The surface this nanobody covered on its target, a LysR family transcriptional regulator from Bacillales, was mostly helical. It ran from a largely nonpolar patch, past a tyrosine and a pair of acidic residues, to a phenylalanine on a loop. All structures and binding effects described here were inferred by computation, and none was observed in an experiment.

The target sequence, possibly a single domain of the protein: MEIKWLKTFIIAASYENFRQASEDLFLTQPAVSKHIQRLQQELGAELFKKKGKHIALTEAGRFFLPHAQKMVRAYEEGVGNFKLWKQGYNRKLTISES

The starting nanobody: QVQLQESGGGLVQAGGSLRLSCAASGNIRSINLLGWYRQAPGKEREFVAAINIFDDTNYADSVKGRFTISRDNAKNTVYLQMNSLKPEDTAVYYCASLNRDYWGQGTQVTVSS

A model of the two together, with the target as the first chain:
């Protein structure tokens, strides 16, 4: 499970359009499709279905979306909080000369 | 509905710096990607820079290394820091969404030689 696949899923769900998602993420459309395919393979379910010229979430996609959002938020918060802790730790080492 | 309001434009000498701001208000949850475009007199509007909700950025080649786009989520504001300005950067700068349904009214940047 890669965070970039989850980010792509969230953005694709937001636009319901892989082209607009690729533009948002600064990716090619094949890269967007590949991320979604990898995520679906890992979950064992289709997350999107075709709806005319657009896409729509399946029932599985609607179920997974809030979970994907929580996973990405937790990842970003964890990395962000670690960076802040590291900055504070480095300042303490510098001041104490330890 | 979403409103985008640019500010920070003005007159600056070549080599100088300006910071543009784009404040978003209204139903801002419908916006994932904000960007800057510019239009000089007699020219087509061109892309300058964009930033998404994950802070991924993209720049036009003509501004790479000189311009920096950033965002402040608490203020719903996107910034364009423009350094090493050239007379060729003179234009009206517009803040816009990805699908370009939402545009600001523009802010003038004039770089004198």
């Amino acid at each position: 499970m890669e965070i970039k696949w989850l980010k792509t899923f969230i953005i694709a769900a937001s636009y319901e359009n892989f082209r607009q998602a690729s533009e948002d993420l600064f990716l090619t459309q094949p890269a967007v499709s590949k991320h979604i395919q990898r995520l679906q393979q890992e979950l064992g379910a289709e997350l999107f279905k075709k709806k005319g010229k657009h896409i729509a979430l399946t029932e599985a996609g609607r179920f997974f979306l809030p979970h994907a959002q929580k996973m990405v938020r937790a990842y970003e918060e964890g990395v962000g909080n670690f960076k802040l802790w590291k900055q504070g730790y480095n300042r303490k080492l510098t001041i104490s000369e330890s | 509905q979403v409103q985008l309001q640019e500010s920070g434009g003005g007159l600056v000498q070549a080599g100088g710096s300006l910071r543009l701001s784009c404040a978003a208000s209204g139903n801002i949850r419908s916006i994932n990607l904000l960007g800057w475009y510019r239009q000089a007199p007699g020219k087509e509007r061109e892309f300058v820079a964009a930033i998404n909700i994950f802070d991924d950025t993209n720049y036009a080649d003509s501004v790479k290394g000189r311009f920096t786009i950033s965002r402040d989520n608490a203020k719903n504001t996107v910034y364009l820091q423009m350094n090493s300005l050239k007379p060729e950067d003179t234009a009206v700068y517009y803040c816009a969404s990805l699908n370009r349904d939402y545009w600001g009214q523009g802010t003038q940047v004039t770089v004198s030689s």

Residues are numbered sequentially along each chain, without an antibody numbering scheme. At the start, the binder's CDR1 placed N32 by target I11, S14 and Y15, and L33 by target D24 and F26. CDR2 reached from the patch around target I11 to F26, while L98 in CDR3 lay against target Y15, Q20, E23 and D24. Each round edited the working design, meaning the best one so far.

## Round 1: N32M+A50M

Benchmarked against the starting design, the N32M+A50M variant ranked far lower for predicted binding. Binder N32 had touched target I11 and Y15 and hydrogen-bonded to S14, while A50 had rested on target F26. The variant could not be placed reliably, so its contacts were unknown. Losing a polar bond or crowding F26 could each have been responsible.

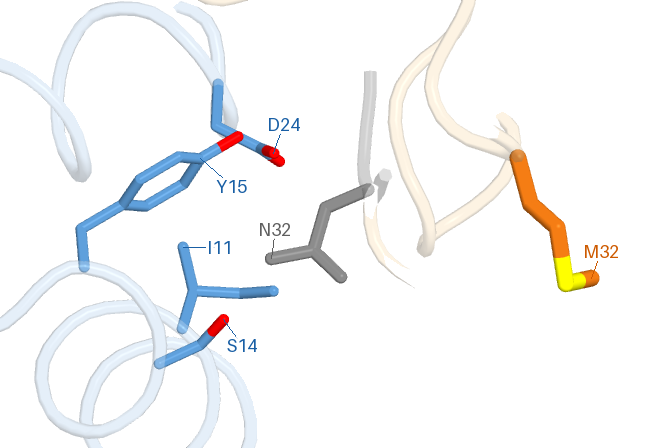
N32M laid onto the earlier pose near target I11, S14, Y15 and D24, with the old side chain gray, the new one orange and target residues blue. Dashes in these pictures mark polar contacts in a single prediction; the text follows the consensus of the predictions, so the two can differ.

## Round 2: F54R

With F54R, predicted affinity fell sharply. The binder's F54, in CDR2, had nestled among target K7, I11, L25 and V72. No trustworthy pose emerged for arginine, whose positive charge was probably a poor match for nonpolar surroundings bordered by a lysine.

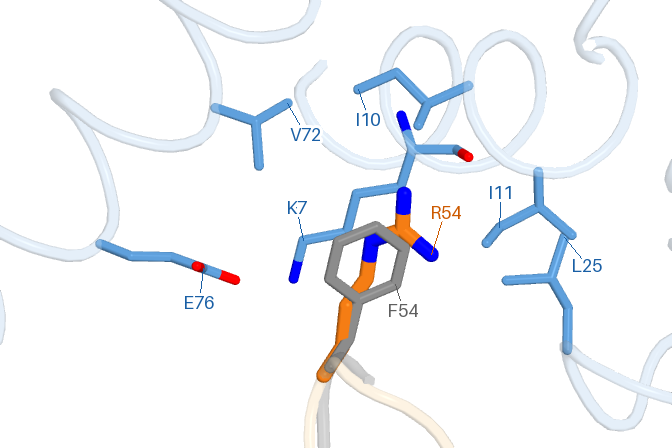
F54R laid onto the earlier pose, with target K7, I10, I11, L25, V72 and E76.

## Round 3: I53P

The computed effect of I53P on binding was strongly detrimental. Binder I53 had leaned on target I11, and the variant's position on the target was again uncertain. Proline restricts the backbone and lacks an amide hydrogen, so it may have distorted CDR2 right beside F54.

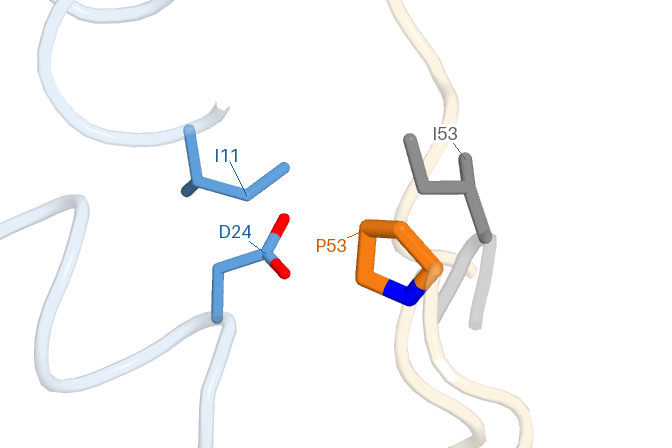
I53P laid onto the earlier pose, with target I11 and D24.

## Round 4: N58K+N99R

Compared with the starting design, N58K+N99R ranked higher for predicted binding and became the working design. Binder position 58 touched target F26 both before and after. In CDR3, N99 had only grazed target Q20, whereas R99 lay along Y15 and Q20, hydrogen-bonded to Y15 and formed salt bridges with E23 and D24.

Binder N32 also gained a hydrogen bond to target Y15, although N52 lost one to D24 and L98 left Y15. Arginine's reach to the acidic pair was the likeliest source of the gain, but the two edits arrived together.

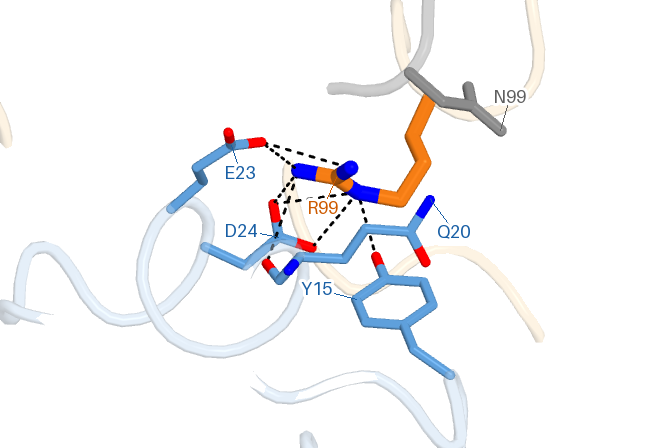
N99R with target Y15, Q20, E23 and D24.

## Round 5: R100Q

R100Q raised the predicted affinity and was carried forward. Arginine and glutamine at this CDR3 position both made only glancing contact with target Y15. The edit removed a positive charge next to binder R99, but the contacts did not explain the improvement.

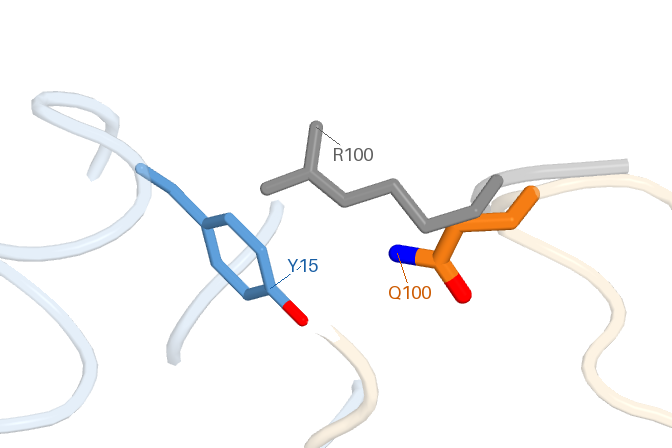
R100Q beside target Y15.

## Round 6: R99S

The effect of R99S on modelled binding was detrimental. Serine still touched target Y15 but gave up the salt bridges to E23 and D24 and the hydrogen bonds to Y15 and the Q20 backbone. Binder N32 also lost its hold on target I11 and Y15. Arginine's bonds apparently outweighed its closeness to the like-charged target R19, and R99 stayed.

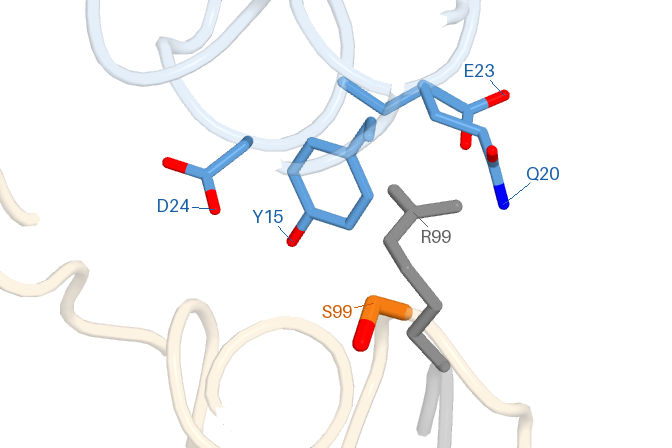
R99S with target Y15, Q20, E23 and D24.

## Round 7: L33F+K58S

Set against the working design, L33F+K58S ranked far lower for predicted binding. Binder L33 had touched both target D24 and F26, but phenylalanine kept only D24. S58 still met target F26, while binder R99 lost its bond to the Q20 backbone. The ring may have been too bulky for position 33, though the serine could have contributed.

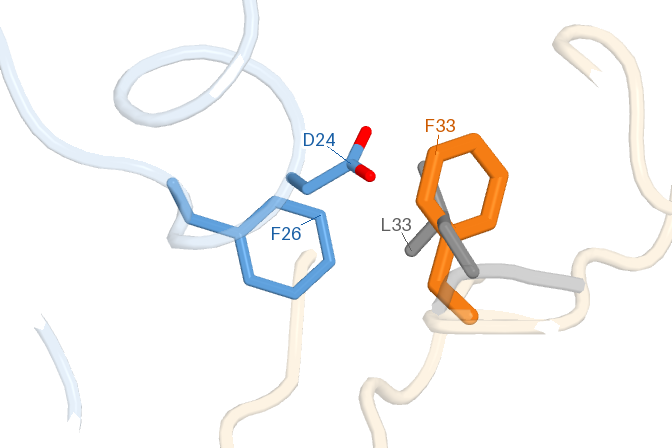
L33F with target D24 and F26.

## Round 8: L33T

With L33T, predicted affinity rose, and the edit joined the working design. Threonine kept the contact with target F26 and added a hydrogen bond to D24. Its methyl group and hydroxyl seemed well suited to a spot between an aromatic ring and a carboxylate. Elsewhere, binder L98 gained contact with target E23 and D24, and F54 lost contact with L25.

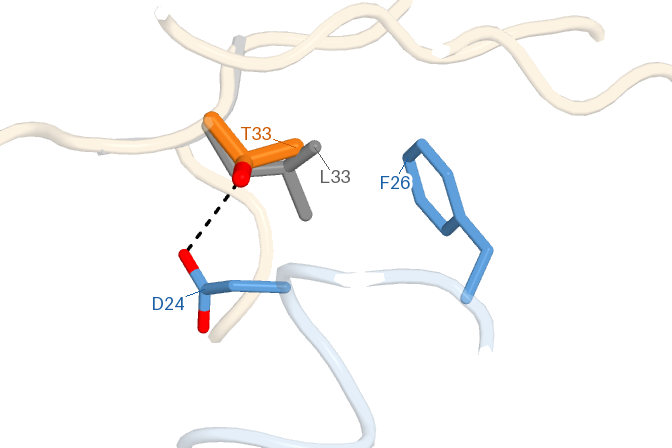
L33T with target D24 and F26.

## Round 9: L98Y+R99I

The predicted effect of L98Y+R99I was strongly unfavorable. Binder L98 had rested against target E23 and D24, but tyrosine found no lasting contact. I99 still touched target Y15, Q20, E23 and D24, yet could form none of arginine's hydrogen bonds or salt bridges. Either loss might have accounted for the drop.

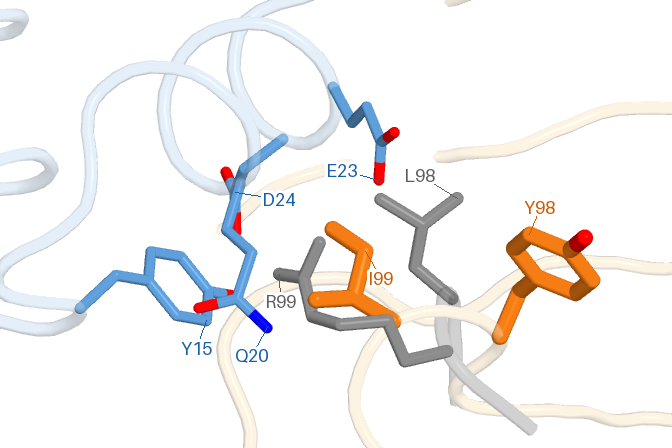
R99I and L98Y with target Y15, Q20, E23 and D24.

## Round 10: L98G

Next to the working design, L98G ranked far lower for predicted binding. Glycine left target E23 and hardly reached D24. The binder's unedited R99 also lost both salt bridges and its hydrogen bond to target Y15, and new contacts from binder N32, T33 and N52 did not compensate. Leucine may therefore have helped hold its neighbor in place, something a flexible glycine would do poorly.

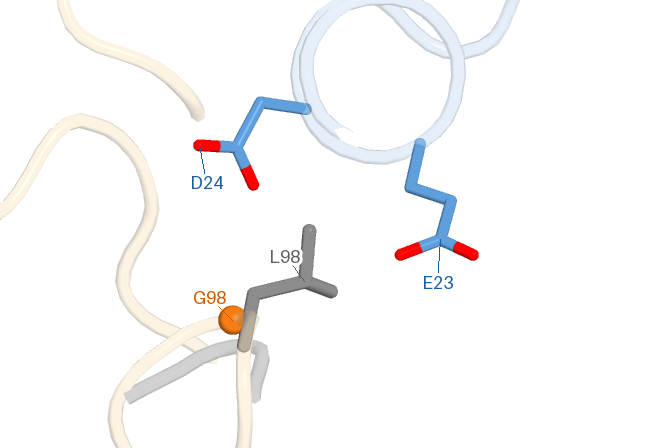
L98G with target E23 and D24.

## Round 11: N32A+D56G

With N32A+D56G, computed affinity dropped steeply. Alanine lost N32's hydrogen bonds to target S14 and Y15 and only brushed I11, while glycine kept little of D56's contact with target F26. The binder also shifted, taking T33 and A50 off target F26 and F54 off I10. Trimming two separate footholds plausibly let it slide, though their shares could not be separated.

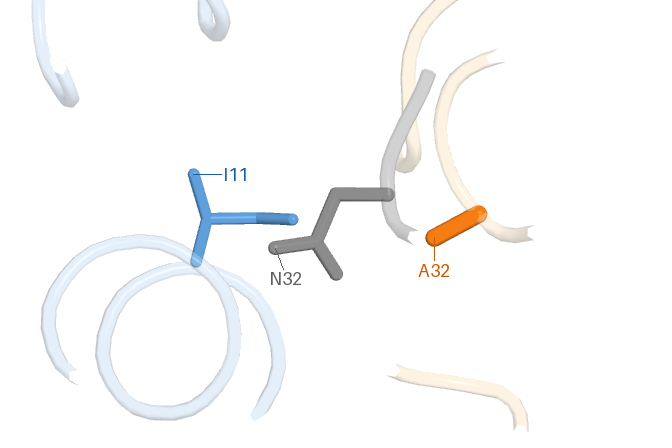
N32A near target I11, with the old binder laid onto the new pose.

## Round 12: F54L

F54L had a strongly detrimental effect on predicted binding. Phenylalanine had contacted target K7, I10, I11 and V72, whereas leucine met K4, K7 and L25. Binder N32 lost its hydrogen bonds to target S14 and Y15, and T33 traded its bond to the D24 side chain for one to the backbone. Taken with F54R, this suggested that the patch needed the ring's size and shape as well as its nonpolar character.

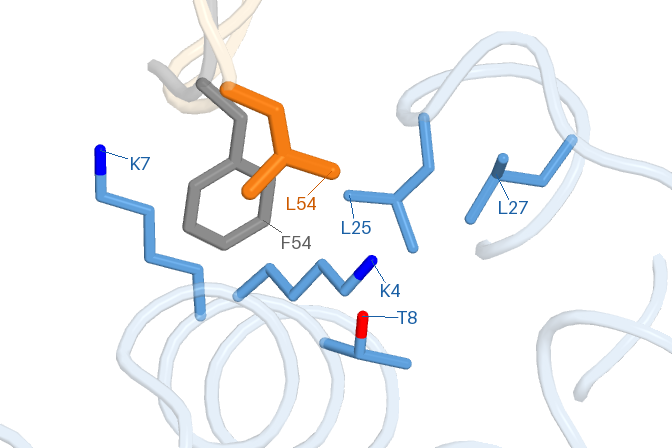
F54L with target K4, K7, T8, L25 and L27, the old binder laid onto the new pose.

## Round 13: A50I

Benchmarked against the working design, A50I ranked lower for predicted binding. Both side chains at this CDR2 position touched target F26, and binder F54 regained contact with L25. No lost contact accounted for the decline, though branched isoleucine may have been a tight fit where alanine sufficed.

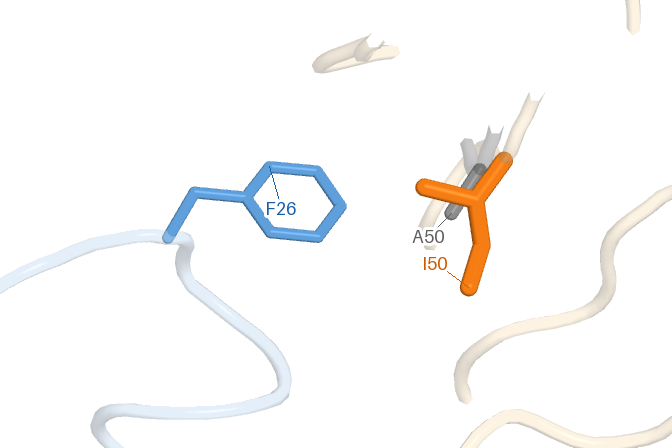
A50I beside target F26.

## Round 14: N32Q

With N32Q, the expected affinity fell. Glutamine lay against target Y15 but lost asparagine's contact with I11 and its hydrogen bonds to S14 and Y15. Both residues end in an amide, so the extra methylene probably carried that group out of bonding position.

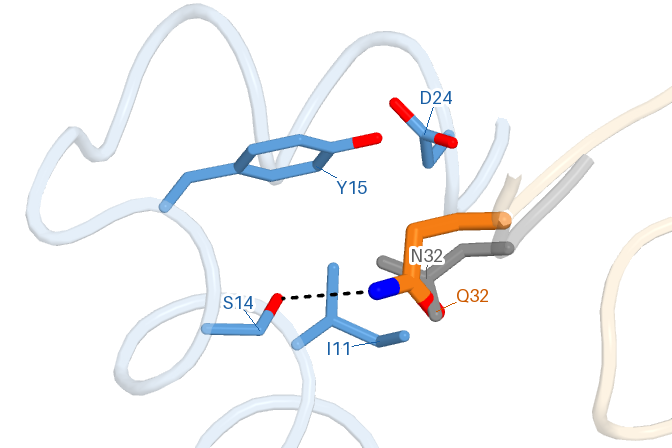
N32Q with target I11, S14, Y15 and D24.

## Round 15: K58L

The effect of K58L on predicted binding was roughly neutral, and the working design kept its lysine. Leucine touched target F26 just as lysine had. The charge thus seemed dispensable here, in keeping with R99 having supplied the gain in round 4.

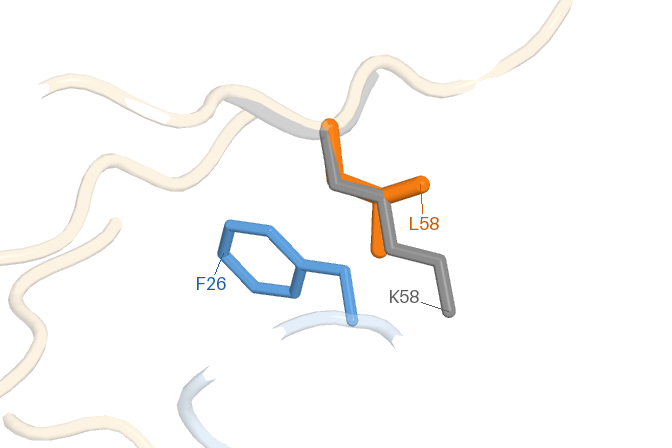
K58L beside target F26.

## Round 16: L98N

The L98N variant ranked below the working design for predicted binding. Asparagine replaced leucine's close fit against target E23 and D24 with hydrogen bonds to the E23 backbone and to D24. Polar groups must shed water to make such bonds, which may be why they did not make up for leucine's nonpolar bulk.

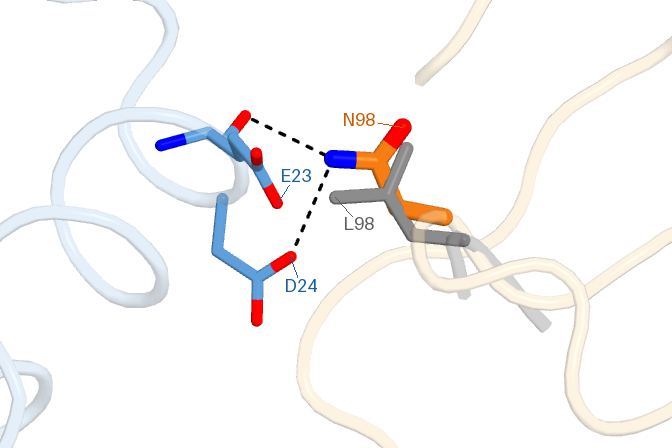
L98N with target E23 and D24.

## Round 17: I51V

With I51V, modelled affinity stayed about where it was, and the edit was not kept. Both residues at this CDR2 position were at the very edge of contact with target F26, so removing one carbon changed little at the interface.

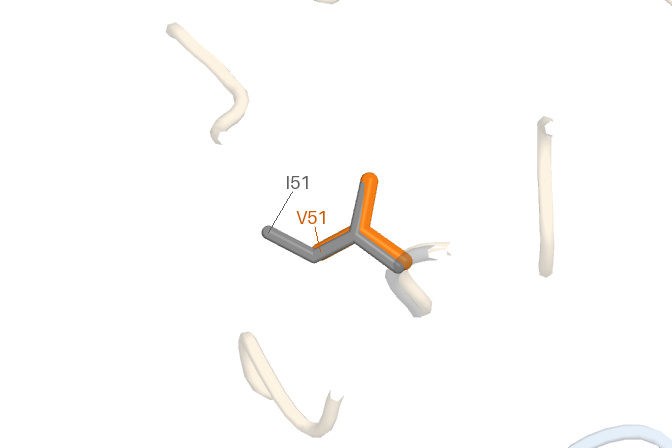
I51V, with no target residue close enough to be drawn.

## Round 18: R99Y

The predicted effect of R99Y was strongly detrimental. Tyrosine preserved the contacts with target Y15 and Q20 and the bond to the Q20 backbone, and it hydrogen-bonded to E23. It lost the hydrogen bond to Y15 and both salt bridges, however. As with serine and isoleucine, a neutral side chain appeared unable to replace arginine beside the acidic pair.

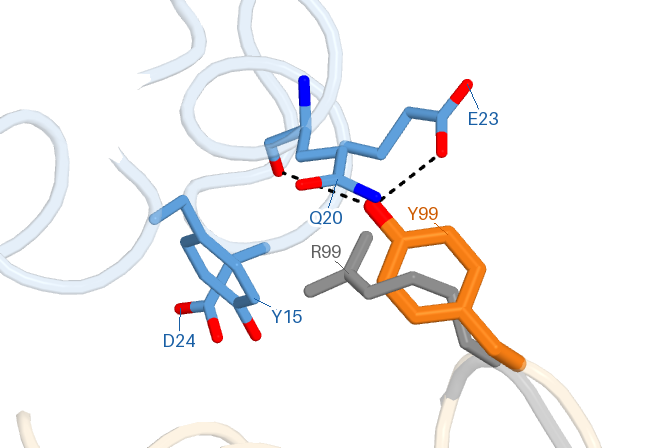
R99Y with target Y15, Q20, E23 and D24.

## The final design

The best design overall was the one reached in round 8, carrying L33T+N58K+N99R+R100Q. It ranked far above the start for predicted binding, and its interface was modelled with confidence.

Its sequence: QVQLQESGGGLVQAGGSLRLSCAASGNIRSINTLGWYRQAPGKEREFVAAINIFDDTKYADSVKGRFTISRDNAKNTVYLQMNSLKPEDTAVYYCASLRQDYWGQGTQVTVSS

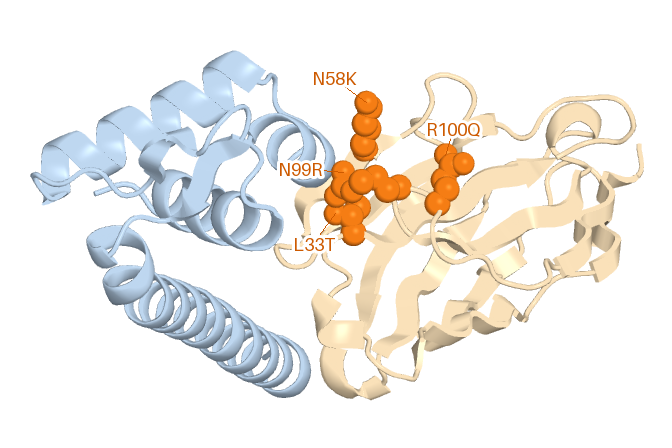
The whole final complex, with the target pale blue, the binder pale orange and the side chains that differ from the start as orange spheres.

## What this target wants

The predictions favored a long, positively charged side chain at binder position 99, where arginine bridged target E23 and D24 and bonded to Y15 and Q20. Beside it, they preferred leucine at 98 to glycine or asparagine. The nonpolar patch around target I10, I11 and V72 was best served by phenylalanine at 54, with isoleucine next to it at 53. In CDR1, short polar side chains did best: asparagine at 32 for target S14 and Y15, and threonine at 33 for D24 and F26.

Around target F26, the predictions favored a small alanine at binder position 50, while 58 accepted lysine or leucine and 51 isoleucine or valine. Glutamine was preferred to arginine at 100, for reasons the contacts left open. The edits to avoid, by these predictions, were neutral replacements at 99, a charged or smaller side chain at 54, proline at 53 and a longer side chain at 32.